The surface we are looking at is a sheet of strands edged by loops, on a type III secretion system chaperone from Comamonadaceae. Our binder, an 83-residue helical miniprotein, covers it mainly with its first helix, assisted by its third. Every structure and outcome here is computed, and none comes from a binding measurement.

The target sequence: MPTLDFPGLVQRYCQSVRLPSPVLDNGALCVIEPEDSSAVILAWDEERDDVVIIVPLDTRSAELDRQQAHDILCAAFVGQNLRGAAVGIDPTTGVLTLWRRLAGEAASLSRLTLDIRNTIEVAQELRR

The starting binder: NRFRRRIYNAILAYMFKKYMRLAKELGDEEGYRELEELYRAFKAVAKAADDDDDDDEGEYLIEEIVKKFLKIADEVLEKARRR

At the outset, the binder's Phe3, Ile7 and Ala10 lie over a largely nonpolar patch that includes target Leu29, Ile41, Ala43, Val52 and Ile54. Farther along, binder Tyr14 and Lys18 engage target Asp58, while binder Leu70 and Asp74 meet target Arg60. Each variant makes substitutions in the current lead, initially this starting binder, and is compared with it.

## Variant 1

Phe3Arg, Ala10Ile and Asp74Tyr are strongly disfavored by the calculation. No reliable bound arrangement emerges, so we cannot inspect the new contacts. Phe3 had covered the target's Ala43, Trp44, Asp45 and Val52, and Asp74 had paired with its Arg60. Putting a charge on the former site and losing the salt bridge are both plausible costs.

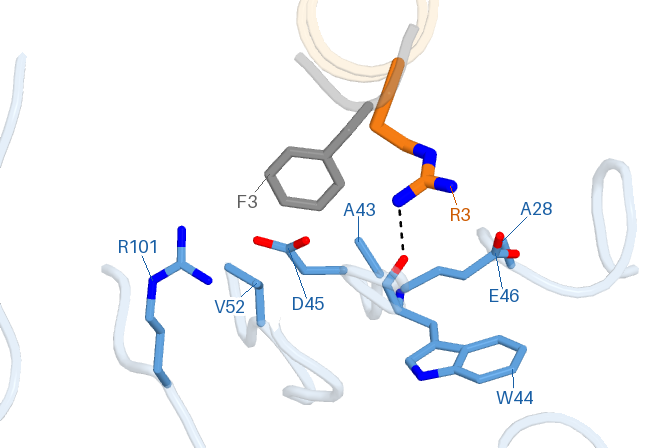
Phe3Arg near target Ala43, Trp44, Asp45 and Val52, with the old side chain gray, the new one orange and target residues blue. Throughout, dashed lines are the polar contacts of just the one model drawn; only those that persist from model to model count as bonds in the text.

## Variant 2

With Leu12Asp, Leu70Phe and Arg81Val, the modelled interface deteriorates sharply. Phe70 keeps the contact with target Arg60 and adds Thr93. Asp12 hydrogen-bonds to target Thr92, but brings its negative charge close to the target's Asp90. That repulsion may contribute, as may the loss of binder Tyr14's hydrogen bond to target Asp58.

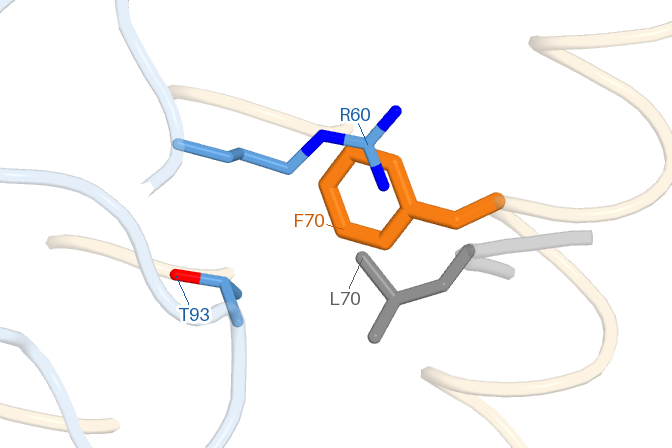
Leu70Phe beside target Arg60 and Thr93.

## Variant 3

Tyr14His, Leu22Arg and Leu70Asn are predicted to be beneficial, and this variant becomes the current lead. The smaller His14 preserves the tyrosine's contacts with target Ala39 and Pro56 and its hydrogen bond to Asp58, and now also rests against that aspartate. Where Leu70 simply leaned on target Arg60, Asn70 hydrogen-bonds to it. Position 22 has no persistent partner before or after. Compact polar side chains seem to suit these charged loop residues, though we cannot divide the credit.

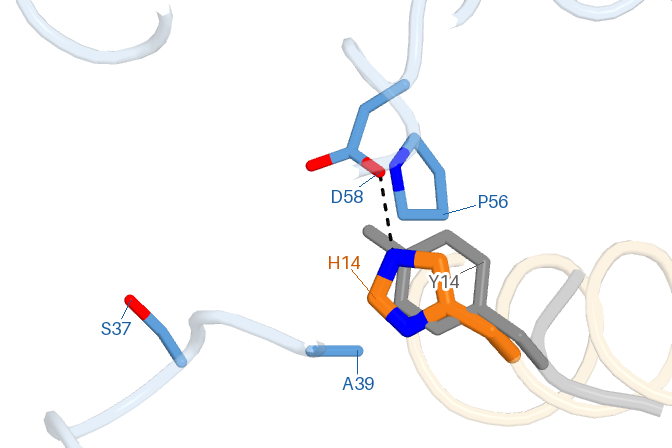
Tyr14His with target Ser37, Ala39, Pro56 and Asp58.

## Variant 4

The combination of Phe3Tyr, Met15Thr and Asn70Tyr underperforms badly in silico. Tyr3 retains target Asp45 but lets go of Trp44 and Val52. The short Thr15 only grazes target Val95, which methionine reached along with Asp58. Tyr70 lies against target Arg60 without the asparagine's hydrogen bonding. Any of these losses could matter.

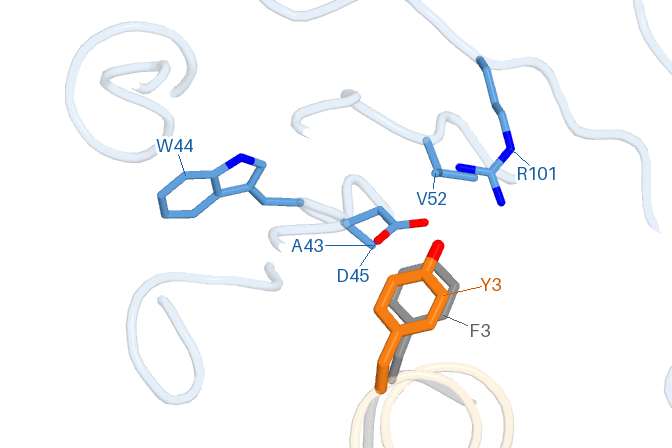
Phe3Tyr among target Ala43, Trp44, Asp45 and Val52.

## Variant 5

Phe3Tyr, Arg6Gln and Leu77Phe are disfavored by the calculation. Tyr3 again loses target Trp44 and Val52, suggesting that its hydroxyl fits poorly here. Arg6 had stretched across the target's Asp25, Ala28 and Leu29, whereas Gln6 engages just Asp25, through hydrogen bonding. Phe77 makes firmer contact with target Glu63, without rescuing the variant.

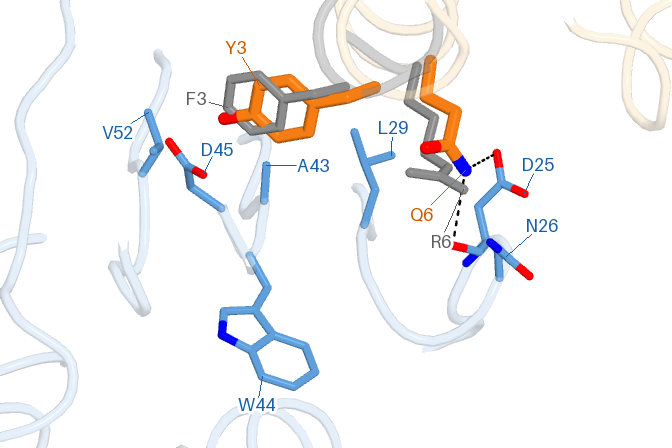
Phe3Tyr and Arg6Gln with target Asp25, Leu29, Trp44, Asp45 and Val52.

## Variant 6

Arg4Ala, Lys18Leu and Glu63Gly are predicted to be neutral, so the current lead stays. Binder Arg4 and Glu63 had only brushed the target near Thr92. More interestingly, Leu18 gives up the lysine's salt bridge to target Asp58 while still touching that residue. The charge pair appears dispensable.

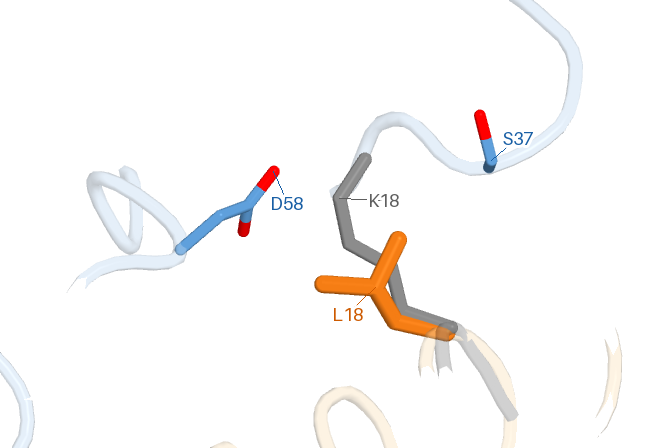
Lys18Leu next to target Ser37 and Asp58.

## Variant 7

Arg6Tyr, Ile7Phe and His14Leu make the modelled interface deteriorate severely. Phe7 spreads beyond target Ala43 and Ile54 onto Leu29, Ile41 and Val52, and Tyr6 trades target Asp25 and Ala28 for Asn26. Leu14 finds additional nonpolar partners, but cannot hydrogen-bond to target Asp58. Broader hydrophobic contact apparently does not make up for the polar partners left behind.

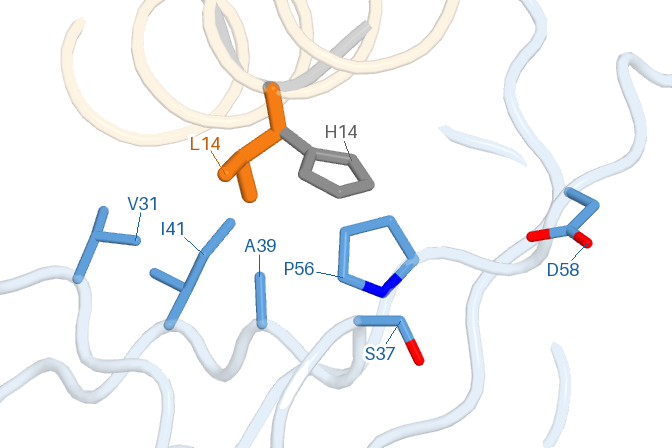
His14Leu amid target Val31, Ala39, Ile41, Pro56 and Asp58.

## Variant 8

The calculation heavily disfavors Phe3Trp, Arg4Gln and Asp74Trp. Trp3 looks reasonable, keeping the phenylalanine's partners and adding a hydrogen bond to the backbone of target Trp44. Gln4 loses only a marginal contact. Trp74, however, exchanges the salt bridge with target Arg60 for a glancing touch. As in variant 1, removing that acid is a suspect.

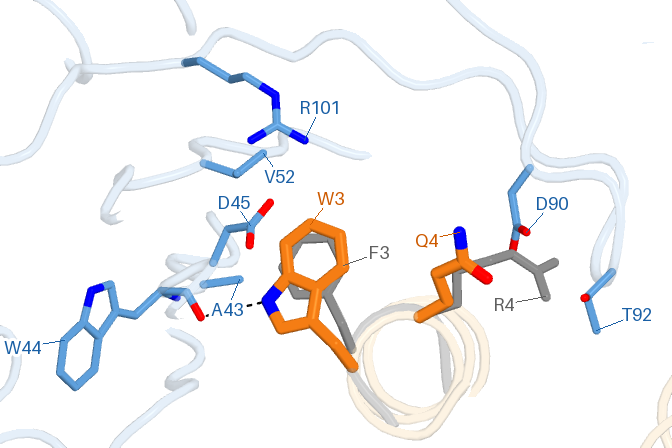
Phe3Trp and Arg4Gln with target Trp44, Asp45, Val52, Asp90 and Thr92.

## Variant 9

With Arg6Ser, Tyr8Phe and Arg21His, the design underperforms in silico. Phe8 sits on target Thr92 as the tyrosine did, and His21 loses just a faint contact with target Ser37. The clearest change is Ser6, which scarcely reaches the target's Asp25 and Leu29. A long side chain probably serves that edge better.

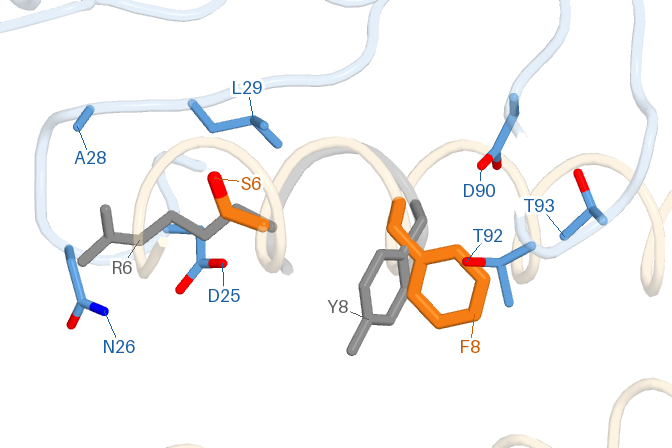
Tyr8Phe and Arg6Ser with target Asp25, Leu29, Thr92 and Thr93.

## Variant 10

Lys18Val, Phe42His and Asp50Asn are favored by the calculation and are carried forward into a new current lead. Val18 stays against target Asp58 without a salt bridge, and binder Arg22 now hydrogen-bonds to that residue's backbone. In the second helix, position 42 has no lasting target contact either way, but Asn50 removes a negative charge that sat near target Asp25. Relief of that repulsion is a reasonable explanation, although no variant isolates it.

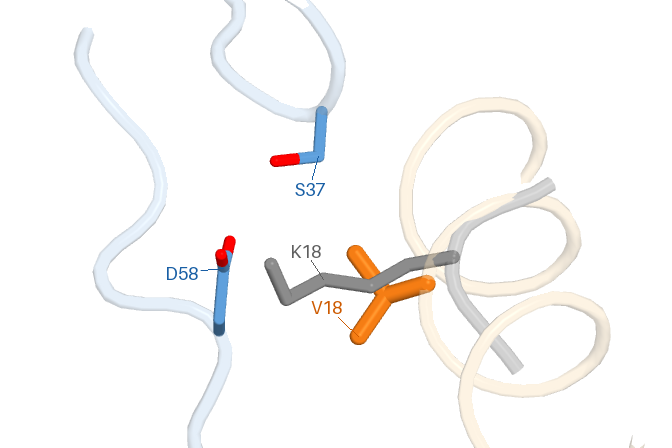
Lys18Val alongside target Ser37 and Asp58.

## Variant 11

Arg6Gln, Ala10Ile and Ala49Gln are predicted to be deleterious. Gln6 hydrogen-bonds to target Asp25 but loses Ala28, and Gln49 stays clear of the target. The bulkier Ile10 keeps target Ile41 and swaps Leu29 for Val31. Meanwhile, binder Phe3 leaves the target's Trp44, Asp45 and Val52, as though the helix had shifted.

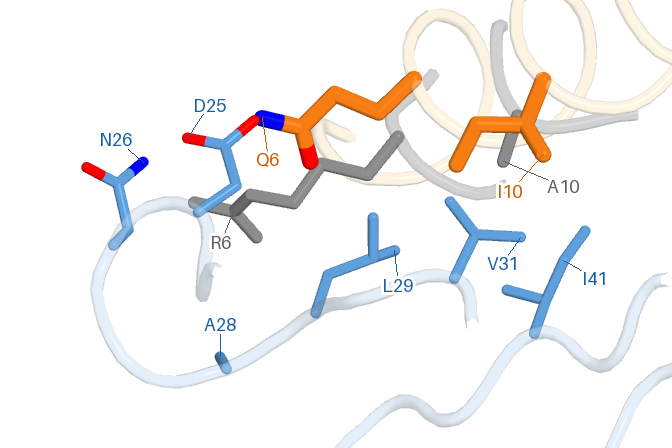
Arg6Gln and Ala10Ile over target Asp25, Leu29, Val31 and Ile41.

## Variant 12

When Arg6Gln and Ala10Ile come with Lys68Arg, the modelled interface deteriorates. Position 68 makes no sustained target contact. Ile10 again touches target Val31 and Ile41, Gln6 touches Asp25 and Leu29, and binder Phe3 moves from its usual site to target Ala28. The repeated result points toward the shared pair of substitutions.

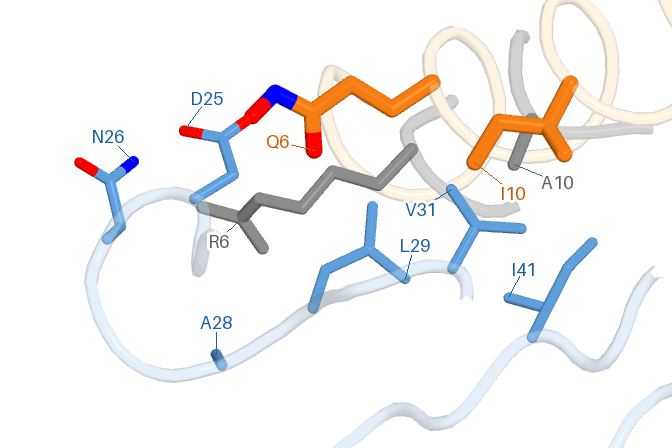
Arg6Gln and Ala10Ile near target Asp25, Ala28, Leu29, Val31 and Ile41.

## Variant 13

Arg6Tyr, Val18Asn and Asn70Tyr underperform the current lead in silico. Each new side chain makes a hydrogen bond to the target: Tyr6 to Asn26, Asn18 to Asp58, and Tyr70 to the backbone of Thr93. Yet position 6 loses target Asp25, position 70 stops hydrogen-bonding to target Arg60, and binder Tyr19 and Arg22 lose their bonds to target Glu63 and Asp58. New hydrogen bonds evidently need not repay the ones they replace.

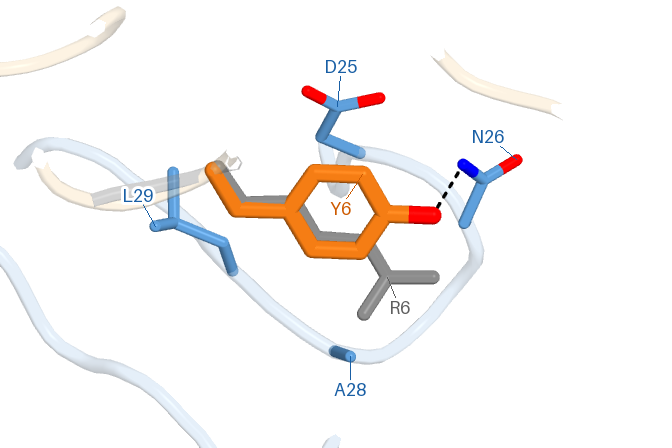
Arg6Tyr with target Asp25, Asn26, Ala28 and Leu29.

## Variant 14

His14Tyr, Ile62Ala and Phe69Tyr are predicted to be highly deleterious. Tyr14 retains the target's Ala39 and Pro56 and the hydrogen bond to Asp58. Ala62 gives up a slight touch on target Thr92, and Tyr69 gains a hydrogen bond to the backbone of target Thr93. These contacts do not explain so large a drop.

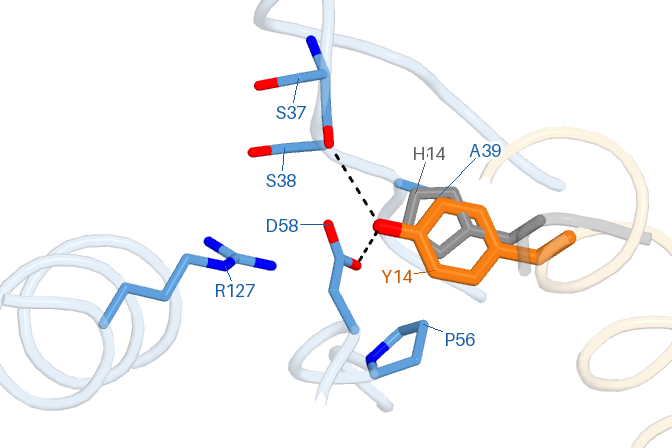
His14Tyr beside target Ala39, Pro56 and Asp58.

## Variant 15

Tyr8Ala, Ala10Ile and Glu64Gln leave the modelled interface about as good as before, and are not kept. Even alanine at position 8 reaches target Thr92, while position 64 has no regular partner. Ile10 again moves onto target Val31, and binder Phe3 relocates to target Ala28 and Leu29. This time the binder still has Arg6, which forms a salt bridge with target Asp25. The rearrangement can therefore be tolerated, which makes Arg6Gln the likelier liability in variants 11 and 12.

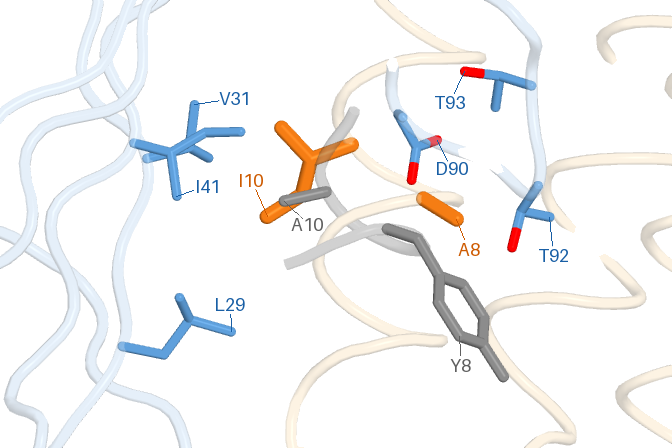
Ala10Ile and Tyr8Ala with target Leu29, Val31, Ile41 and Thr92.

## Variant 16

The calculation is essentially indifferent to Ile11Leu, Arg22Gln and Val66Ile, and the current lead stands. Leu11 keeps target Asp90 and exchanges Thr93 and Val95 for Ile41 and Thr97. Ile66 adds target Thr92 to its contact with Thr93, while Gln22 loses the hydrogen bond to the backbone of target Asp58. Either these changes are minor or they offset one another.

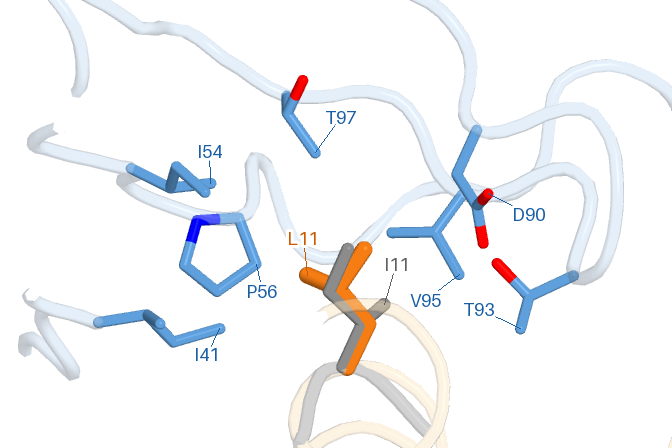
Ile11Leu among target Ile41, Asp90, Thr93, Val95 and Thr97.

## What the target asks of a binder

The best design overall is variant 10, which outperforms the starting binder in silico and has a confidently predicted interface. It carries Tyr14His, Lys18Val, Leu22Arg, Phe42His, Asp50Asn and Leu70Asn.

Its sequence: NRFRRRIYNAILAHMFKVYMRRAKELGDEEGYRELEELYRAHKAVAKAANDDDDDDEGEYLIEEIVKKFNKIADEVLEKARRR

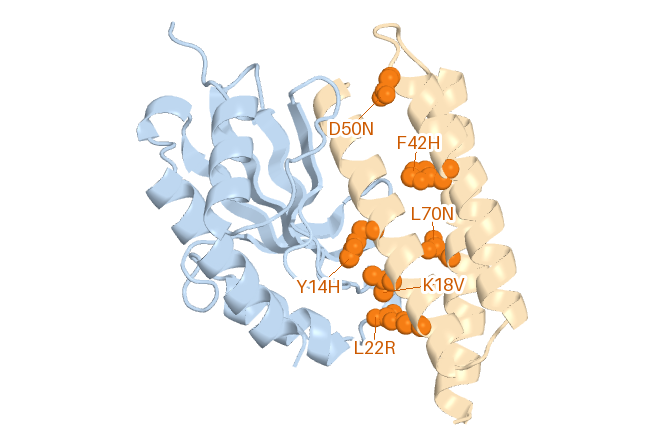
The final complex, with the target pale blue, the binder pale orange and the side chains that differ from the start as orange spheres.

Because substitutions came in groups, the preferences at individual positions are inferences. Over the target's sheet, the predictions favor a nonpolar face on the binder's first helix: Phe3 at target Trp44 and Val52, Ile7 at Ala43 and Ile54, a small Ala10 at Leu29 and Ile41, and Ile11 and Met15 at Val95. Leucine appears acceptable at position 11, and isoleucine at position 10 is tolerated in a variant that keeps Arg6.

Around that face, they favor side chains matched to the target's charged loops. The binder's long, positive Arg6 lies along target Asp25, and every variant replacing it fares worse. His14 supplies a compact hydrogen-bonding partner for target Asp58, while position 18 can be aliphatic. From the third helix, the amide of Asn70 and the acid of Asp74 hold target Arg60.

The predictions discourage aromatic residues at binder positions 70 and 74, replacements for Phe3 or His14, and acidic side chains near target Asp25 or Asp90. Above all, they favor keeping well-matched partners over simply adding bulk or contacts.